# Mutating a nanobody against the phosphohistidine phosphatase SixA

Target, SixA from Actinomycetota: MQLYLVRHAEATPGDPDELRPLSDEGREQARELGERLRADGVAPDVVLTSPLLRARETGEALARATGARYEADARLAPGATVETVKEAVSGRGERVVVVGHQPDCGRIAATLGGGEEPRFPAAGMVVLQL

Starting nanobody (VHH): DVQLVESGGGLVQPGGSLRLSCAASGFTINNYLMGWFRQAPGKEREFIGSILVLVNSTHYAVSEKGRFTISRDNSKNTLYLQMNSLRPEDTAVYYCAALYVYRGGRDFDYWGQGTLVTVSS

Here is the predicted structure of the unmutated complex.
């Protein structure tokens, strides 16, 4: 299956950390990534997100653009690993978008790709094979 | 119905410790973001810390470093706040709060009535 691993878009500072929303720039980043997925014909079976608001808002934008549904999964919260991602995506289809956090995304990508850790800017995405 | 009930408040001397409890009913805390807040007389409500219960992931306000610890007991559906090295400025009503984060929640929906902590000689 193909994993579309996404770092959440730019968020505002604040407390509680779990409820930091996307900034204006972050909302634009997420919209642009969603439009890129749609234009490339990516039709995810589902968009899974960290339960943190910034990840949920990023995933909502991607789901809206591609026609997929989205849902949060606690296994994708900060501290996510290759193993927790595999558990979360199990049985969820052949193309799954996962919205998570740094440094988790970079570490997961390096482990699955077998190479150097890629750069993961806000709303950055890497496609991986599971 | 959903209810949060704080307990464990009271009078304590400076330097003392208290453990607050927040008993939840009408929902399971495991699927929630839970938080502790306080409000001193004449002041704005202040965030203390939060826990994403399912993964036991805690975050604390910068101002509360090292003195307060959030924990939970899922079998009792209860959240705790351990407060150590208490100071007179910790005198406040302490509240717990809950938010279901999996259905678009953006701010805490459920609040307890609070428990009073007084730190005084």
């Amino acid at each position: 299956m193909q994993l579309y691993l996404v770092r959440h878009a730019e968020a505002t500072p604040g407390d509680p950390d779990e409820l930091r929303p996307l900034s204006d720039e972050g909302r634009e980043q997420a919209r642009e990534l969603g439009e890129r997925l749609r234009a490339d014909g990516v039709a995810p079976d589902v968009v899974l997100t960290s339960p943190l608001l910034r990840a949920r808002e990023t995933g909502e934008a991607l789901a809206r653009a591609t026609g997929a549904r989205y849902e949060a999964d606690a296994r994708l919260a900060p501290g996510a690993t290759v193993e927790t991602v595999k558990e979360a995506v199990s049985g969820r289809g052949e193309r799954v978008v996962v919205v998570g956090h740094q440094p988790d995304c970079g570490r997961i990508a390096a482990t699955l790709g077998g190479g150097e850790e890629p750069r993961f800017p806000a709303a950055g995405m890497v496609v991986l094979q599971l | 119905d959903v209810q949060l009930v704080e307990s464990g408040g009271g009078l304590v001397q400076p330097g003392g410790s208290l453990r607050l409890s927040c008993a939840a009913s009408g929902f399971t805390i495991n699927n929630y973001l839970m938080g502790w807040f306080r409000q001193a007389p004449g002041k704005e409500r202040e965030f203390i810390g939060s826990i994403l219960v399912l993964v036991n992931s805690t975050h604390y306000a910068v101002s509360e470093k090292g003195r307060f610890t959030i924990s939970r007991d899922n079998s009792k559906n209860t959240l705790y706040l351990q407060m150590n090295s208490l100071r007179p400025e910790d005198t406040a009503v302490y509240y717990c709060a809950a938010l279901y984060v999996y259905r678009g929640g953006r701010d805490f929906d459920y609040w307890g009535q609070g428990t009073l902590v007084t730190v005084s000689s």

The site on SixA includes an acidic loop from Asp15 to Leu19, a patch formed by Pro51, Ala72 and Ala74, and a helix bearing Leu53, Arg56 and Glu57. The nanobody meets the acidic loop with its framework and all three CDR loops, the patch with CDR2 and CDR3, and the helix with CDR3.

All structures and effects here are computed, and none is confirmed by experiment. Residues are numbered sequentially along each chain, not by an antibody scheme. Each variant carries mutations in the binder and is compared with the template, the best design so far.

## 1. H59R and G105Q

Binder His59, in CDR2, rests against target Asp17, while Gly105, in CDR3, makes a backbone hydrogen bond to target Arg56. What happens when both side chains grow?

Predicted affinity decreases sharply, and the binder cannot be placed reliably. There are no contacts to interpret, and the two effects cannot be separated here.

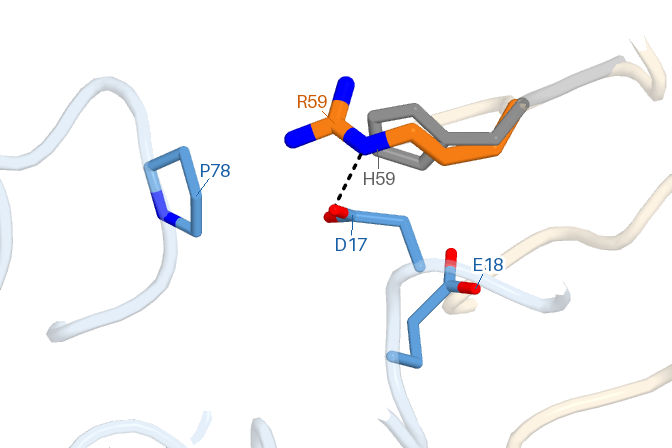
H59R is shown with the old side chain in gray, the new one in orange, and target Asp17, Glu18 and Pro78 in blue. Dashes in these pictures mark polar contacts in a single prediction; only those that persist from model to model count as bonds in the text.

## 2. L54T and R106H

Binder Leu54, in CDR2, touches target Ala74. Arg106, in CDR3, lies against target Leu53 and forms a salt bridge with Glu57. How do threonine and histidine compare?

The modelled interaction gets weaker. Thr54 still meets Ala74 and His106 still meets Leu53, but the contact with Glu57 is gone. A shorter, mostly neutral histidine is a poor partner for glutamate, which may explain the loss, though L54T could contribute.

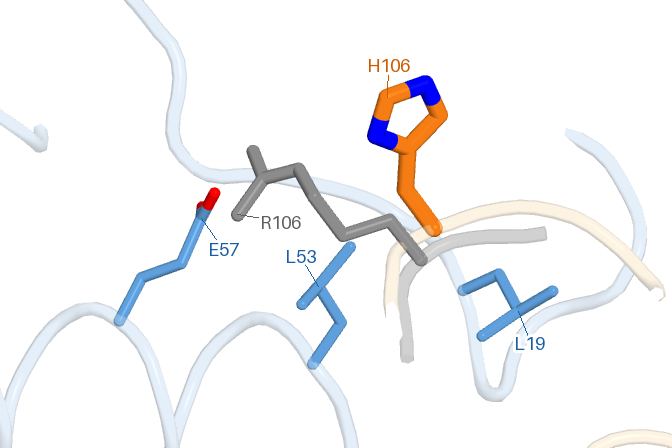
R106H is shown with target Leu19, Leu53 and Glu57.

## 3. G105Q

Binder Gly105 holds target Arg56 through its backbone. What does glutamine do here on its own?

It is predicted to diminish binding greatly. The hydrogen bond survives, but binder Leu33 loses target Leu19 and binder Tyr102 loses target Pro51. Glycine may allow a loop shape or close approach that a larger residue disturbs.

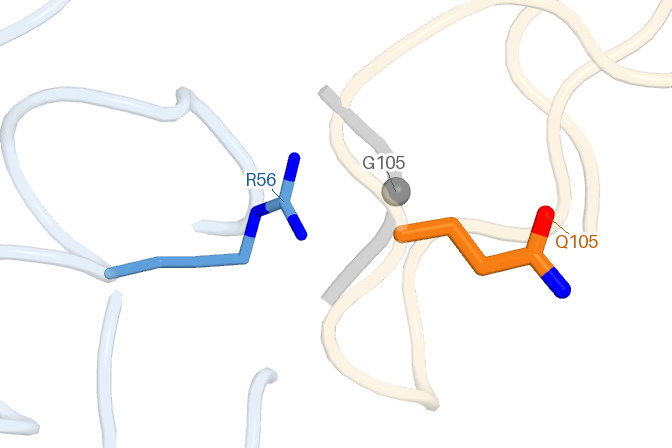
G105Q is shown beside target Arg56.

## 4. V101W

In CDR3, Val101 sits against target Pro51 and makes a backbone hydrogen bond to Arg56. How does tryptophan fare in its place?

The predicted loss is large. Trp101 reaches target Pro51, Ala72 and Ala74, but the bond to Arg56 disappears and binder Tyr102 leaves Pro51. The big ring probably competes for surface that its neighbor already covers.

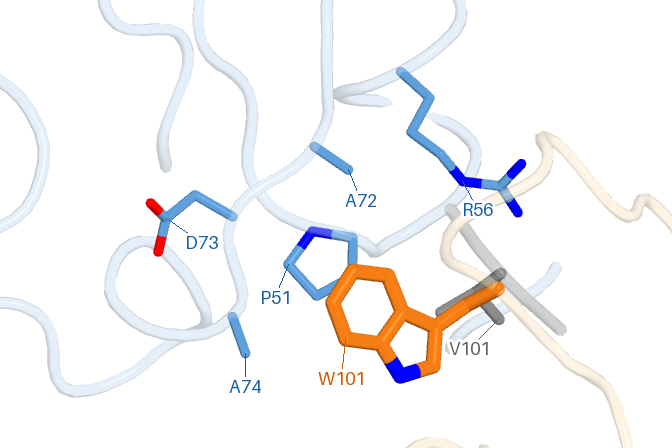
V101W is shown with target Pro51, Arg56 and Ala72 to Ala74.

## 5. V55M

Val55, in CDR2, contacts target Ala74. What follows from lengthening it to methionine?

Predicted affinity decreases. Met55 only grazes target Ala74, Ala77 and Pro78, suggesting that compact valine fits this spot more snugly than a long, flexible chain.

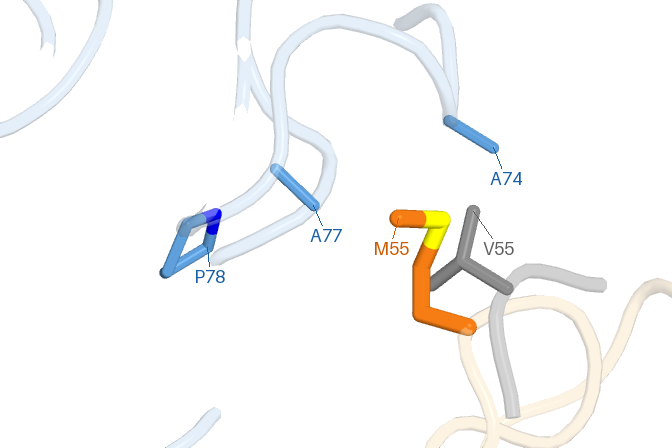
V55M is shown with target Ala74, Ala77 and Pro78.

## 6. G105E

The backbone of binder Gly105 bonds to the positively charged target Arg56. What does a negative side chain do here?

The modelled interaction gets much weaker. Glu105 keeps the backbone bond but gains no salt bridge. Binder Tyr102 loses target Pro51, and binder Arg106 comes near the like-charged target Arg27. As with glutamine, the added side chain seems to unsettle CDR3.

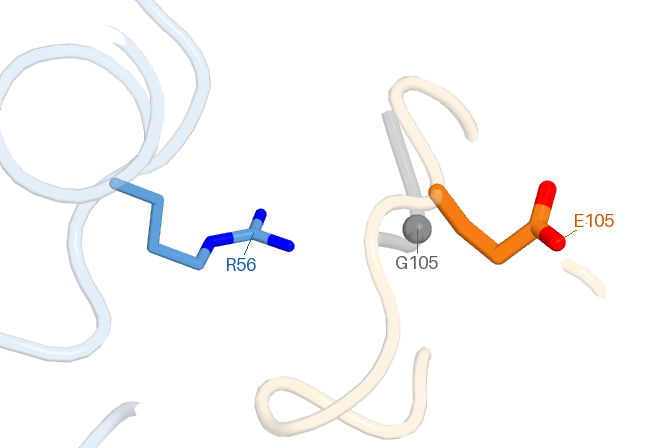
G105E is shown beside target Arg56.

## 7. L54K and H59N

Binder Leu54 touches target Ala74, and binder His59 touches target Asp17. What comes of lysine and asparagine at these positions?

The pair is predicted to boost binding, and this variant becomes the template. Lys54 keeps the Ala74 contact, while Asn59 only brushes target Pro16, Asp17 and Glu18. These contacts do not explain the gain, and neither mutation can be credited alone.

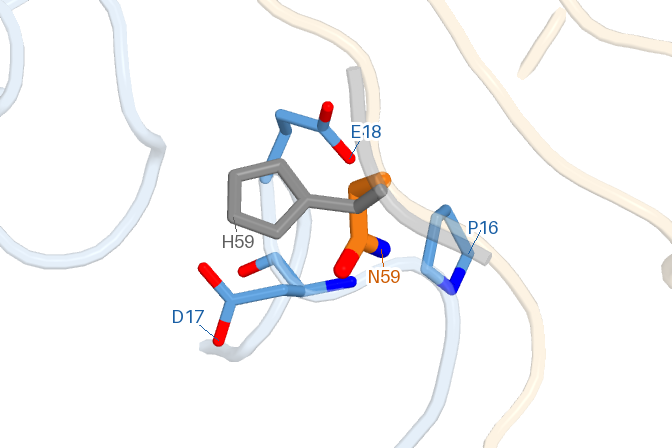
H59N is shown with target Pro16, Asp17 and Glu18.

## 8. K54L and R106D

In the new template, Lys54 touches target Ala74, while Arg106 rests on target Leu53 and forms salt bridges with Glu57 and Glu60. What if leucine returns and arginine becomes aspartate?

Predicted affinity falls steeply. Leu54 still touches Ala74, but Asp106 keeps only Leu53. The binder shifts, and its Tyr102 loses target Pro51 and Ala74. Placing an acid near the target's glutamates is a likely cause, although K54L may share the responsibility.

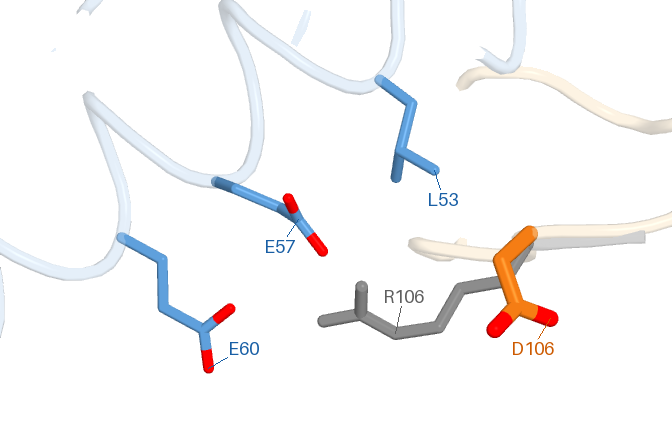
R106D is shown with target Leu53, Glu57 and Glu60.

## 9. Y102V and D107M

In CDR3, Tyr102 covers target Pro51, Ala72 and Ala74, while Asp107 has only a glancing contact with target Leu19. What do valine and methionine change?

They bring a large predicted loss. The binder docks differently, with Val102 grazing target Val126 and Met107 against target Met125. Removing the aromatic ring plausibly releases the original patch, but that mutation is not tested alone.

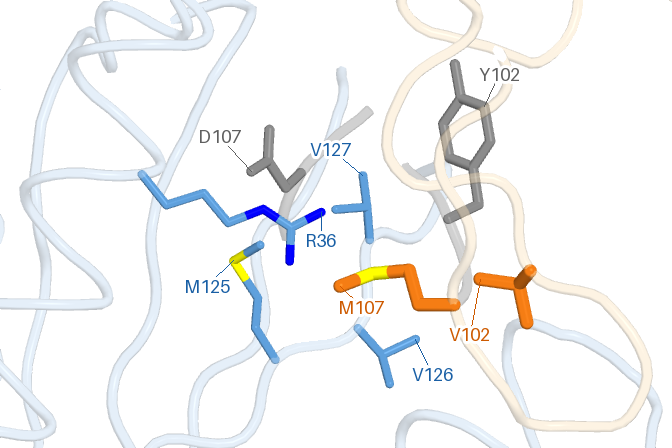
Y102V and D107M are shown near target Arg36 and Met125 to Val127, with the old binder laid onto the new pose.

## 10. N59F

Binder Asn59 lightly touches target Pro16, Asp17 and Glu18. How does phenylalanine suit this position?

It is predicted to diminish binding severely, and no dependable placement emerges. A bulky nonpolar ring may be hard to accommodate beside the acidic loop.

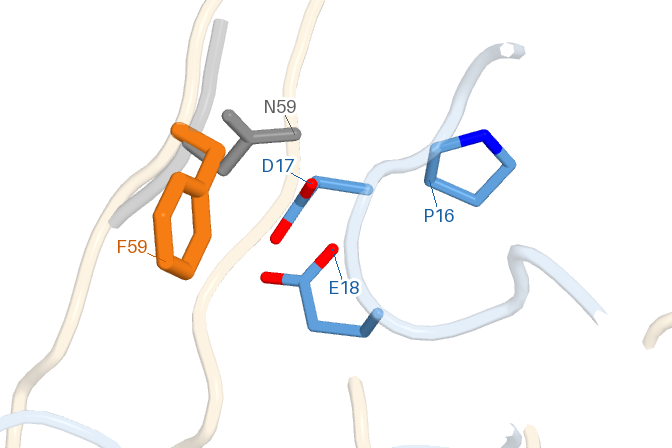
N59F is laid onto the template's pose beside target Pro16, Asp17 and Glu18.

## 11. L52Y

Binder Leu52, in CDR2, lies against target Pro51. What is the effect of tyrosine?

The modelled interaction gets far weaker, and the binder's position becomes uncertain. The space beside Pro51 may be too tight for the ring, though there are no reliable contacts to confirm this.

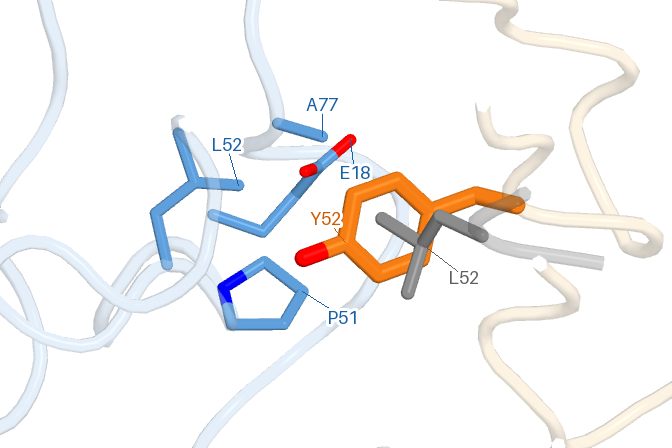
Binder mutation L52Y is shown with target Glu18, Pro51, Leu52 and Ala77.

## 12. N59H and V101E

Binder Asn59 skims the target's acidic loop, and binder Val101 engages target Pro51 and Arg56. What happens with histidine at 59 and glutamate at 101?

Predicted affinity decreases greatly, with no trustworthy arrangement of the complex. Since the starting design docks with His59, suspicion falls on putting a charge against nonpolar Pro51, but the pair does not isolate it.

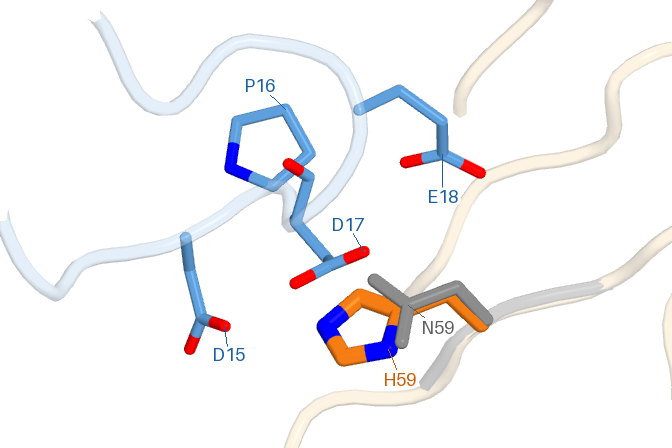
N59H is laid onto the template's pose beside target Asp15 to Glu18.

## 13. N59F and R106D

Binder Asn59 borders target Pro16 to Glu18, while binder Arg106 pairs with target Glu57 and Glu60. How do phenylalanine and aspartate behave together?

The predicted loss is large, and the docking is unresolved. N59F does this alone, so any further cost of the charge reversal cannot be read from this variant.

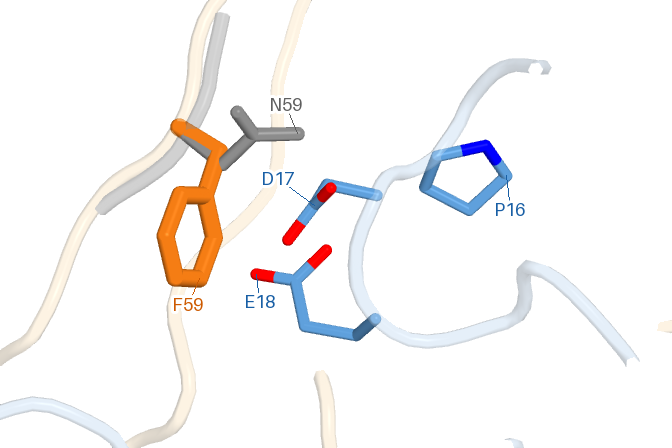
N59F from this variant is laid onto the template's pose with target Pro16, Asp17 and Glu18.

## 14. L33G and N59F

Leu33, in CDR1, rests on target Glu18 and Leu19, and binder Asn59 brushes the same loop. What if one side chain is removed while the other grows?

The modelled interaction gets much weaker, again without a reliable placement. Trimming Leu33 does not compensate for Phe59, and it probably removes useful nonpolar contact.

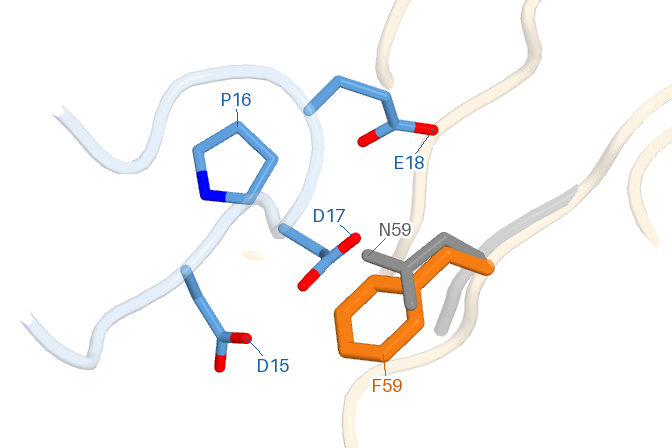
N59F from this variant is laid onto the template's pose with target Asp15 to Glu18.

## 15. G105E

Binder Gly105 still bonds to target Arg56 through its backbone. How does glutamate fare now that the template carries Lys54 and Asn59?

Predicted affinity again drops sharply. The backbone bond remains, and the contacts offer no explanation. Together with variants 3 and 6, the result suggests a need for glycine's small size or backbone freedom.

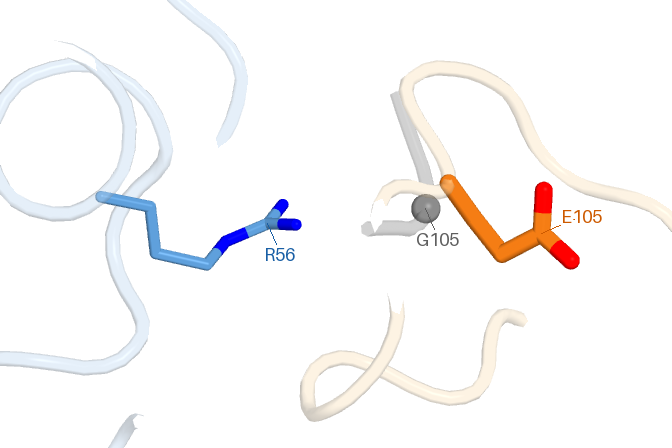
G105E is shown with target Arg56.

## 16. N59Y

Binder Asn59 makes only light contact with target Pro16, Asp17 and Glu18. What does tyrosine, a ring with a polar hydroxyl, do here?

It produces a large predicted loss and leaves the binder without a credible position. The resemblance to N59F points to ring bulk as a difficulty.

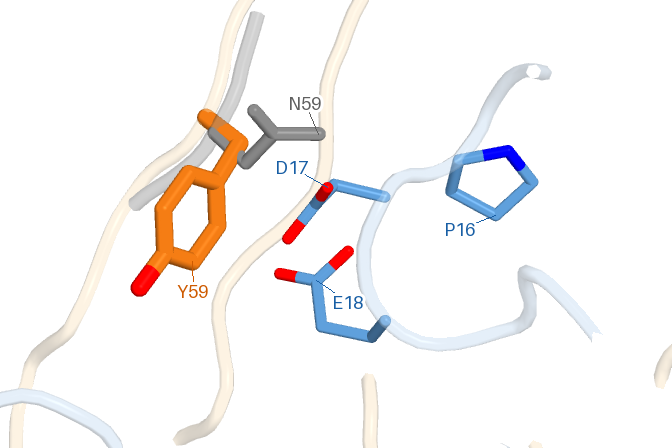
N59Y is laid onto the template's pose beside target Pro16, Asp17 and Glu18.

## 17. S57N

Binder Ser57, in CDR2, just reaches target Glu18. What changes with asparagine?

Predicted affinity increases, and S57N joins the template. Asn57 forms a hydrogen bond to the backbone of target Pro78, probably because its amide reaches farther than serine's hydroxyl. Binder Asn59 now sits against target Asp17 and Glu18 and hydrogen-bonds to Glu18, so part of the gain may come from better seating of CDR2.

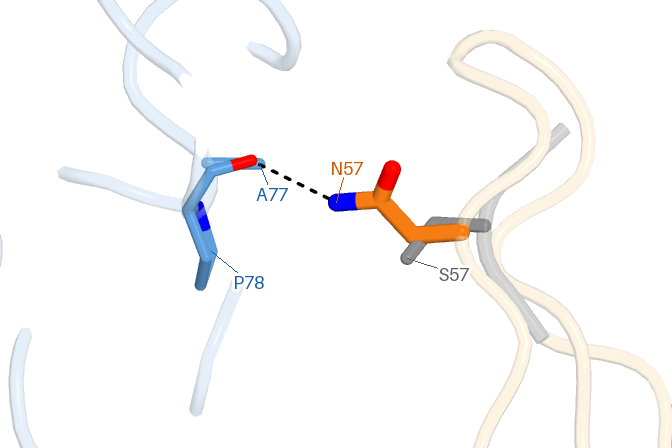
S57N is shown with target Ala77 and Pro78.

## 18. N59Y

With Asn57 in the template, binder Asn59 contacts target Asp17 and bonds to Glu18. How does tyrosine fare in this setting?

It is predicted to diminish binding, though this time the binder docks. Tyr59 lies along target Asp15, Pro16 and Asp17 and hydrogen-bonds to Asp15. The bond to Glu18 is lost, as is a backbone bond from binder Val62 to target Asp15. The ring's new contacts apparently do not repay those it displaces.

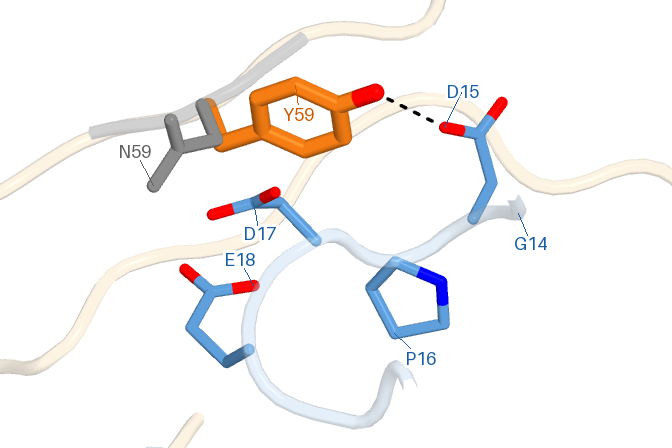
N59Y is shown with target Gly14 to Glu18.

## The resulting design

The best design is variant 17, which carries L54K, H59N and S57N: DVQLVESGGGLVQPGGSLRLSCAASGFTINNYLMGWFRQAPGKEREFIGSILVKVNNTNYAVSEKGRFTISRDNSKNTLYLQMNSLRPEDTAVYYCAALYVYRGGRDFDYWGQGTLVTVSS

It shows a large predicted gain over the starting nanobody, and its interface is modelled with confidence.

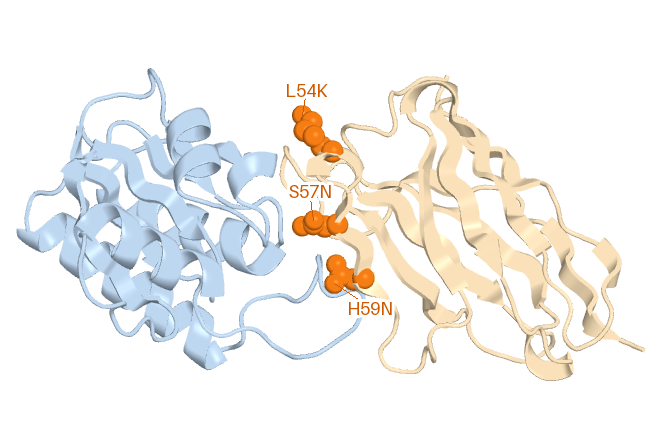
The final complex is shown with the target in pale blue, the binder in pale orange, and the side chains from L54K, H59N and S57N as orange spheres.

## What SixA wants from a binder

At the target's acidic loop, the predictions favor small, neutral hydrogen-bonding side chains surrounded by nonpolar ones. Binder Ser50 and Asn59 bond to target Glu18, and nearby Asn57 bonds to the backbone of target Pro78. Binder Leu33, Leu99 and Phe108 gather around target Leu19, while framework Phe47 and Val62 meet target Asp15.

On the target's Pro51 and Ala74 patch, they favor aliphatic binder residues of modest size, Leu52, Val55 and Val101, beside aromatic Tyr102. Lys54 also belongs to the best design, but its own contribution is unresolved.

At the target's helix, they favor glycine at binder position 105, whose backbone joins that of Val101 in holding target Arg56. A long, positive side chain at 106 appears to suit target Glu57, although Arg106 is replaced only alongside other mutations.

The predictions argue against Tyr52, Met55, Phe59, Tyr59, Trp101, Gln105 and Glu105 in the binder, each a loss when introduced alone. Paired mutations also caution, less firmly, against acids at 101 or 106 and against shrinking Tyr102.